# Fitting a nanobody to a GIY-YIG domain

A glutamine sits on a helix of our target, offering an amide for hydrogen bonding and a short carbon stem for packing. Around it lie hydrophobic side chains, arginines and more glutamines. The target is a GIY-YIG domain-containing protein from Pseudomonadota, and the binder is a nanobody. Every gain, loss and tie described here, like every structure, is a computational estimate rather than a measurement.

Target sequence: MPADRTWWLYLIECRGGGIYTGIALDVEKRYQQHVTGKGARYTRMNPPVRLLARRAYPDHRSAAQAERQIKQLAPLEKRQLAIALHNHG

Starting nanobody: EVQLVESGGGLVQPGGSLTLSCAASGSTVSDNIMAWYRQAPGKKRELVAGIFPAGDTFYMDSVKGRFTISRDNAKNSVYLQMNSLRAEDTAVYYCAALGNEDSTSGRYWGQGTLVTVSS

A model of the two together, with the target as the first chain:
């Protein structure tokens, strides 16, 4: 069986109140890329305020599925989910 | 085509327990984020708990430790175990399926089941 690396779903609160959803192997490194404008167009236009939540997944497939599902949420629901995931610590 | 049917609501005293059920047809519960929402009189519908396709769960802070969402793939059903109920939990509870569809037009809801917590 191949050795799967842990993938992380993460949620960033951005200026203007929006929530950016992504996945990464190293959340801190990816977050810093967003902070420095090297992450994504959305987070360049709406700079990160803080990293709200992260959640581990056993592989890329499961993390990517979670990312797609969360991106379908309405803005208010996405914020509620991000808060819930933050409190899941 | 997708149908969600909630059941298990009722009148219960503070501190009591209820189990809500959501039977799904036309969609597979294990393929979607499945969620429970609630709407109290005069308030907006709010997310309560959810379960991801991979089986991991999440909860609103106000219900964490008291409510447990679970799923039975063989029965294509989702459950919400509610313990230590409080008056503020009084609401109509809705089951929802979140798929790859447009969240405003593609989200599927049940009719809801009323939970009243009252002495």
């Amino acid at each position: 069986m191949p050795a799967d690396r842990t993938w992380w779903l993460y949620l960033i609160e951005c200026r203007g109140g929006g929530i950016y959803t992504g996945i990464a192997l190293d959340v801190e490194k990816r977050y810093q890329q967003h902070v420095t404008g090297k992450g994504a167009r959305y987070t360049r236009m709406n700079p990160p305020v803080r990293l709200l939540a992260r959640r581990a997944y056993p592989d890329h497939r499961s993390a990517a599925q979670a990312e797609r599902q969360i991106k379908q949420l309405a803005p208010l629901e996405k914020r509620q989910l991000a808060i819930a995931l933050h409190n899941h610590g | 085509e997708v149908q969600l049917v909630e059941s298990g609501g009722g009148l219960v005293q503070p501190g009591g327990s209820l189990t809500l059920s959501c039977a799904a047809s036309g969609s597979t519960v294990s393929d979607n984020i499945m969620a429970w929402y609630r709407q109290a009189p005069g308030k907006k519908r709010e997310l309560v708990a959810g379960i991801f396709p991979a089986g991991d769960t999440f909860y609103m802070d106000s219900v964490k430790g008291r409510f447990t969402i679970s799923r039975d793939n063989a029965k294509n059903s989702v459950y919400l175990q509610m313990n230590s109920l409080r008056a503020e939990d009084t609401a109509v509870y809705y089951c929802a399926a979140l798929g790859n569809e447009d969240s405003t037009s593609g989200r599927y809801w049940g009719q809801g089941t009323l939970v009243t917590v009252s002495s």

Numbering runs sequentially along each chain, not by an antibody scheme. At the start, the binder's CDR1 loop meets that glutamine, Gln69. CDR2 covers a hydrophobic patch and reaches the target's Arg55 and Tyr57, while CDR3 contacts its Leu73 and Glu77.

## 1. F52P/G99R/R107G

The binder's Phe52 rests on target Ala66 and Ile70, Gly99 grazes Gln69 and Gln72, and Arg107 forms a salt bridge with Glu77. Together, these edits greatly weaken predicted binding.

No reliable pose emerges. Losing both an aromatic contact and a charge pair is a plausible cause.

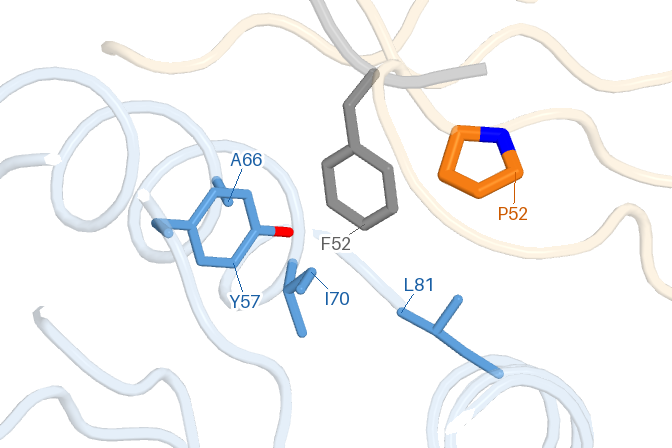
F52P beside target Tyr57, Ala66, Ile70 and Leu81, with the old side chain gray, the new one orange and target residues blue. The close-ups each come from a single predicted structure, whose polar contacts are dashed; a bond that most other predictions lack is treated as absent in the text.

## 2. L98I/G99T/R107S

This variant changes CDR3's Leu98, which lies against target Leu73, along with Gly99 and the salt-bridging Arg107. The change is predicted to hurt binding.

The binder's placement is uncertain. Both variants so far remove Arg107, making its charge a suspect.

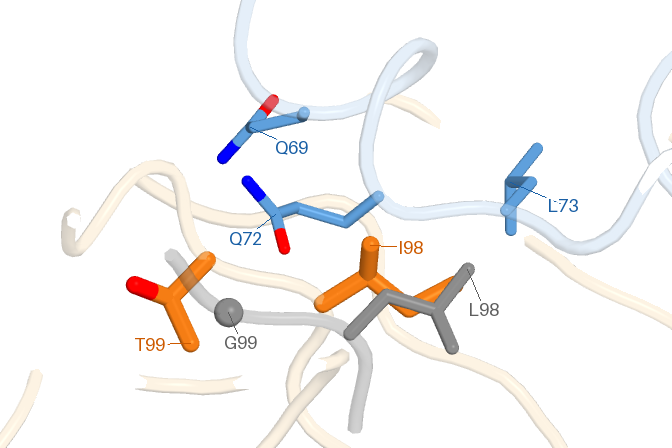
L98I/G99T near target Gln69, Gln72 and Leu73.

## 3. N32Y/N100D/E101D

Asn32 in CDR1 only brushes target Gln69, and CDR3's Asn100 and Glu101 have no lasting contacts. With these edits, the binder is expected to hold more tightly, and this becomes the best design so far.

The pose shifts, and Asp100 hydrogen-bonds to target Gln65 and makes a backbone hydrogen bond with Arg68. Tyr32 and Asp101 add no contacts, so Asp100 is the likeliest contributor, though it is not tested alone.

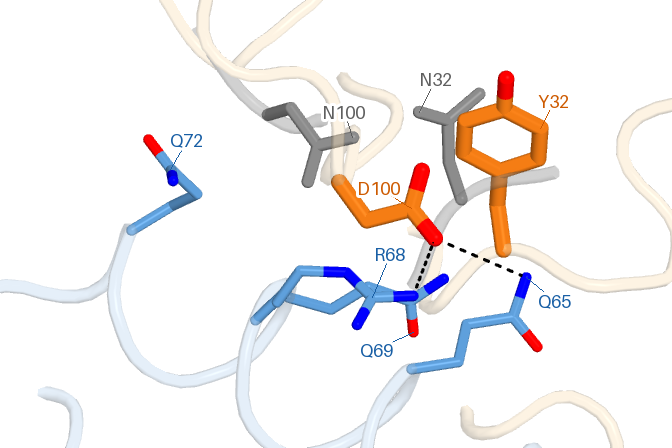
N100D/N32Y with target Gln65, Arg68, Gln69 and Gln72.

## 4. L98I/G99S/T104P

The binder's Leu98 now touches target Gln69 and Leu73, Gly99 skims the helix, and Thr104 has no regular partner. Incorporating these edits reduces predicted affinity.

Ile98 adds contact with target Gln72 and a backbone hydrogen bond to Gln69, while binder Ile33 loses its own to Gln69. Ser99 and Pro104 gain nothing, and proline may restrict the loop awkwardly.

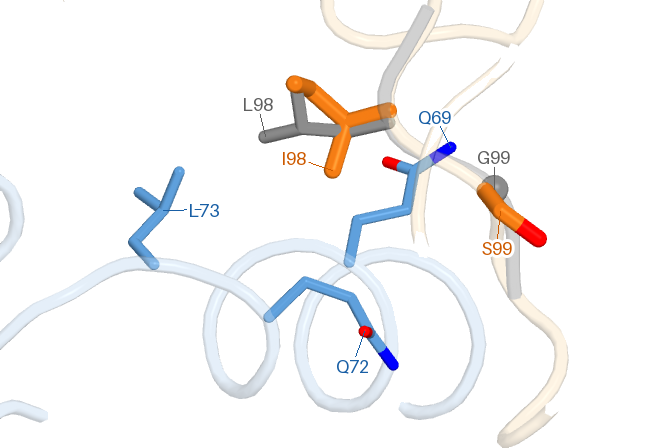
L98I/G99S against target Gln69, Gln72 and Leu73.

## 5. L98I/G99S/D102Y

The same edits to Leu98 and Gly99 now accompany one at Asp102, a CDR3 residue without a stable target contact. The computed verdict is a loss.

Tyr102 reaches target Gln72, but the backbone bond to Gln69 again passes from binder Ile33 to Ile98. Extra contact does not guarantee a better design.

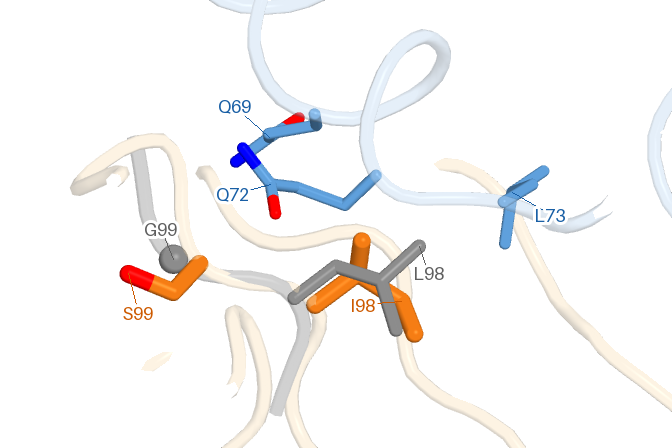
L98I/G99S alongside target Gln69, Gln72 and Leu73.

## 6. D56R/F58R/G106K

In CDR2, Asp56 pairs with target Arg55 and Phe58 leans on Leu81; CDR3's Gly106 grazes Gln72. These edits sharply weaken modelled binding.

No dependable pose is found. Arg56 would probably repel the target's Arg55, and Arg58 would bring charge onto a hydrophobic surface.

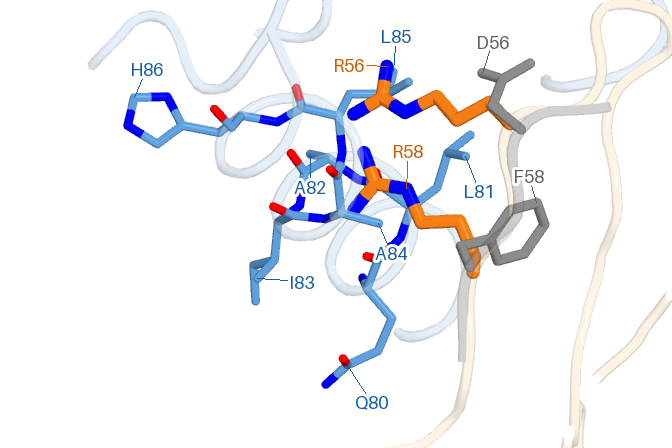
F58R/D56R laid onto the earlier design's pose, with target residues Gln80 through His86.

## 7. I33V/L98F/D100N

The binder's Ile33 contacts target Gln69 and Ile70, Leu98 meets Gln69 and Leu73, and Asp100 bonds to Gln65 and Arg68. The change hurts predicted binding.

The shorter Val33 loses Ile70 and the backbone bond to Gln69, and Asn100 loses both hydrogen bonds. Phe98 adds contact with Gln72, apparently too little to compensate.

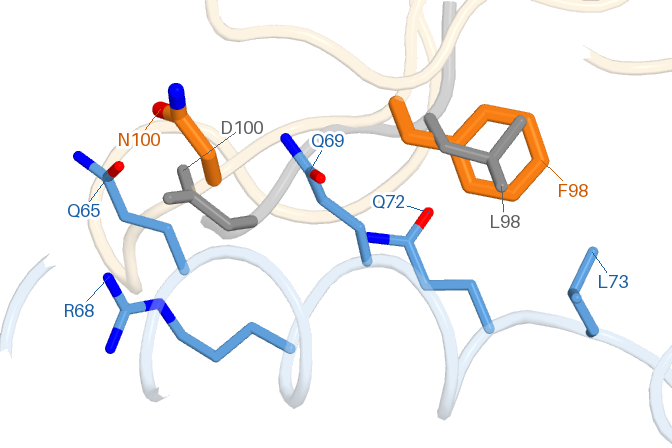
L98F/D100N among target Gln65, Arg68, Gln69, Gln72 and Leu73.

## 8. I33Y/A54Q/L98T

Ile33 and Leu98 both sit against target Gln69, while CDR2's Ala54 hardly reaches Arg55. With this variant, the binder is expected to bind about as before, so the edits are not kept.

Tyr33 hydrogen-bonds to target Glu77, Gln54 to Arg55, and Thr98 makes a backbone bond to Gln69. However, binder Tyr37 loses its packing against Glu77, and Phe52 trades Arg55 and Leu85 for Leu73. The gains and losses may cancel.

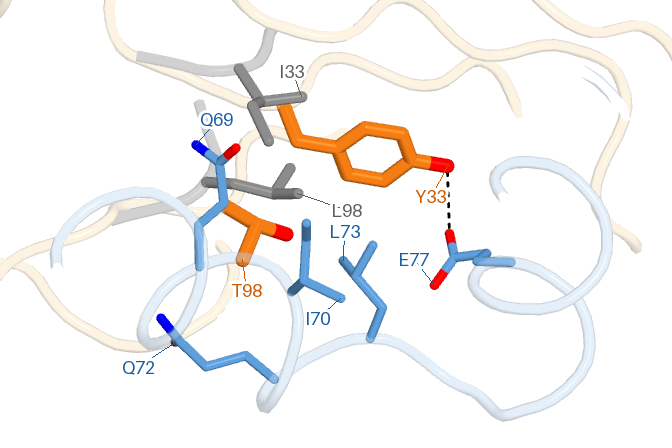
I33Y/L98T with target Gln69, Ile70, Gln72, Leu73 and Glu77.

## 9. I33L/F58E/L98W

Three hydrophobic binder residues change: Ile33 on target Gln69 and Ile70, Phe58 on Leu81, and Leu98 on Gln69 and Leu73. Incorporating the edits cuts predicted affinity steeply.

There is no trustworthy pose to inspect. Glutamate is a poor partner for leucine, and tryptophan may be too bulky at position 98.

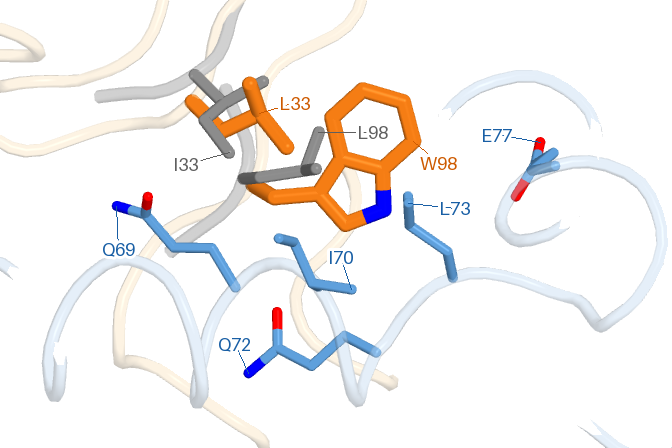
L98W/I33L near target Gln69, Ile70, Gln72, Leu73 and Glu77.

## 10. D31Y/F58M/D100N

CDR1's Asp31 makes a backbone hydrogen bond with target Gln69, Phe58 covers Leu81, and Asp100 engages Gln65 and Arg68. The computed verdict is a large loss.

The complex cannot be placed with confidence. Removing two acids from a binder facing an arginine-bearing site may contribute, as may exchanging a flat ring for flexible methionine.

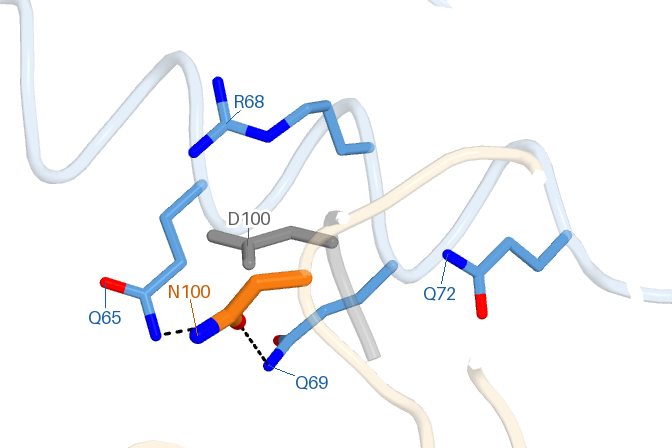
D100N beside target Gln65, Arg68, Gln69 and Gln72.

## 11. I33L/L98I/G99S

The binder's Ile33 and Leu98 share target Gln69 and also touch Ile70 and Leu73, respectively; Gly99 makes only glancing contacts. These edits greatly strengthen predicted binding and join N32Y/N100D/E101D in the best design so far.

Leu33 keeps contact with Gln69, while Ile98 and Ser99 make backbone hydrogen bonds to Gln69 and Gln72. Binder Asp31 and Pro53 gain contacts with Gln65, and Asp100 now forms a salt bridge with Arg68.

L98I/G99S loses ground in variants 4 and 5, as does I33L in variant 9, each in different company. The combination may let CDR1 and CDR3 settle onto the helix together. Position 33's backbone bond disappears here too, so its absence alone cannot explain the earlier losses.

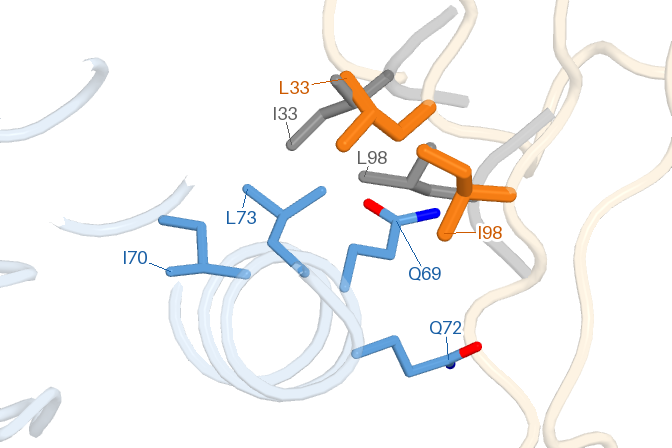
L98I/I33L against target Gln69, Ile70, Gln72 and Leu73.

## 12. S99T/D100S/S105R

In CDR3, Ser99 bonds to target Gln72, Asp100 holds Gln65 and Arg68, and Ser105 has no consistent contact. The change is predicted to hurt binding.

Thr99 loses the Gln72 bond. Ser100 retains a backbone bond to Arg68 but gives up the salt bridge, and neither it nor binder Asp31 hydrogen-bonds to Gln65. Arg105 merely brushes Gln72. The thinner polar network probably explains the decline.

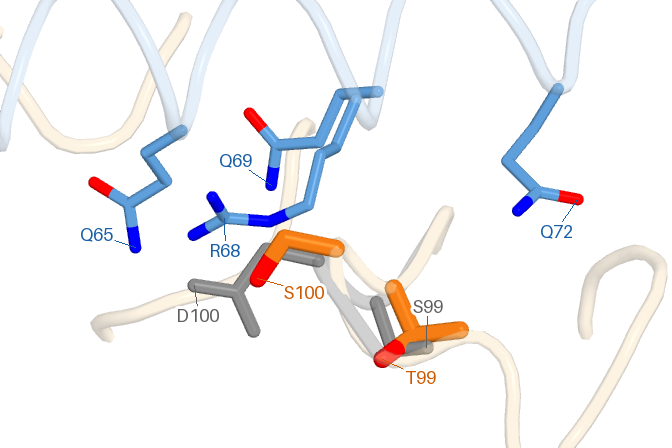
D100S/S99T with target Gln65, Arg68, Gln69 and Gln72.

## 13. F58G/D100A/R107S

The binder's Phe58 touches target Leu81, while Asp100 and Arg107 pair with Arg68 and Glu77. Once these edits are made, the binder is expected to hold more loosely.

The pose shifts, both salt bridges vanish, and Gly58 scarcely reaches Leu81. Framework residue Leu47 picks up target Glu77 and Leu81, which may cushion the loss.

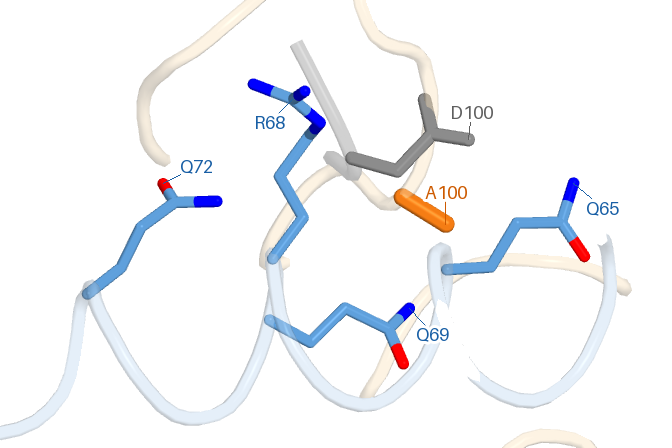
D100A near target Gln65, Arg68, Gln69 and Gln72.

## 14. T57N/I98T/R107H

The binder's Thr57 and Ile98 make backbone bonds to target Arg55 and Gln69, and Arg107 engages both Glu77 and the backbone of Gln72. Incorporating these edits greatly reduces computed affinity.

Asn57 and Thr98 preserve their predecessors' contacts, but His107 loses both interactions. That points to position 107, where histidine is shorter than arginine and mostly uncharged.

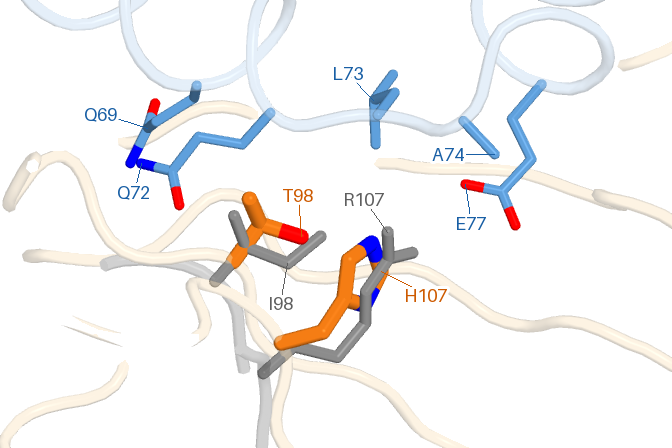
I98T/R107H among target Gln69, Gln72, Leu73, Ala74 and Glu77.

## 15. D31L/D56N/S99K

The binder's Asp31 bonds to target Gln65 and Gln69, Asp56 to Arg55 and Tyr57, and Ser99 to Gln72. The predicted verdict is a loss.

The binder adopts a different pose, with Leu31 making a backbone bond to target Gln80 and Asn56 just reaching Leu73. Removing two negative charges and adding a positive one may disfavor the original fit near the target's arginines.

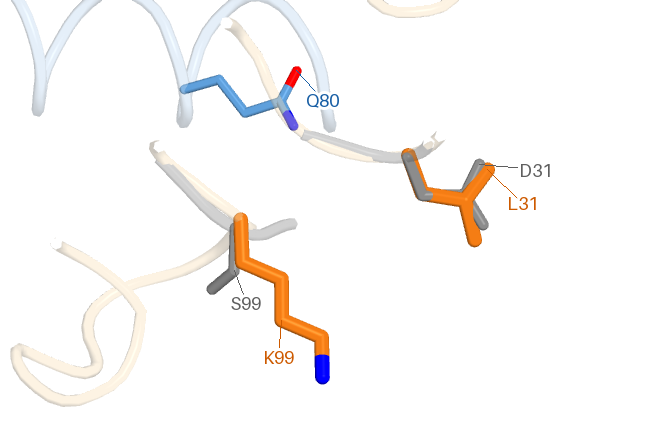
D31L/S99K near target Gln80, with the old binder laid onto the new pose.

## 16. Y32F/D56N/S99K

The edits to Asp56 and Ser99, partners of target Arg55 and Gln72, return with one at Tyr32, which grazes Gln69. Together they severely weaken predicted binding.

The pose again differs, and Asn56 and Lys99 make only faint contacts, casting suspicion on the shared pair. The contacts do not clearly explain why this loss is larger.

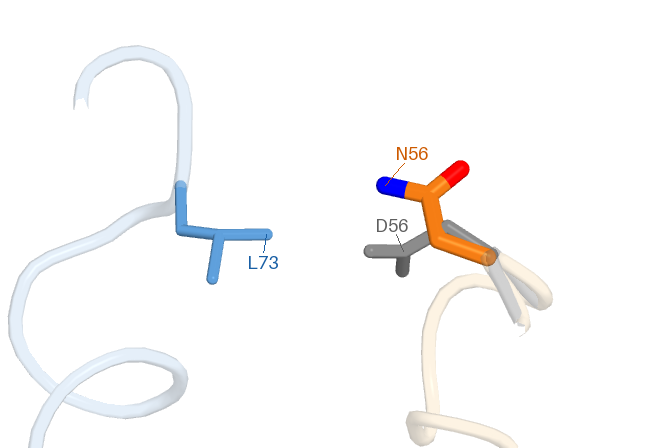
D56N near target Leu73, with the old binder laid onto the new pose.

## What this target wants

The best design overall is variant 11, carrying N32Y/I33L/L98I/G99S/N100D/E101D. It is predicted to bind far better than the start, with moderate confidence in the modelled interface.

Final sequence: EVQLVESGGGLVQPGGSLTLSCAASGSTVSDYLMAWYRQAPGKKRELVAGIFPAGDTFYMDSVKGRFTISRDNAKNSVYLQMNSLRAEDTAVYYCAAISDDDSTSGRYWGQGTLVTVSS

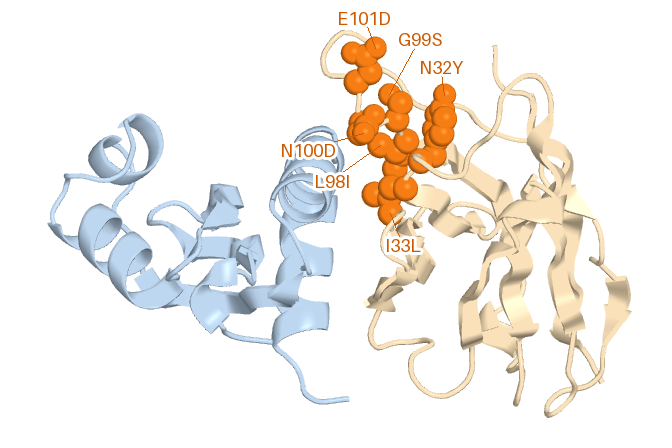
The final complex, with the target pale blue, the binder pale orange and side chains that differ from the start as orange spheres.

The predictions favor three charge pairs: binder Asp56 with target Arg55, Asp100 with Arg68, and Arg107 with Glu77. They also favor keeping the binder's aromatic Phe52 over Ala66 and Ile70, and Phe58 over Leu81. Around target Gln69 and Gln72, the preferred combination is aliphatic Leu33 and Ile98 with a small Ser99, supported by Asp31 bonding to Gln65.

Because the edits come in groups, these individual preferences remain inferences. The predictions argue against neutralizing or reversing the salt bridges, putting charge at position 58, or placing a long, basic side chain at position 99.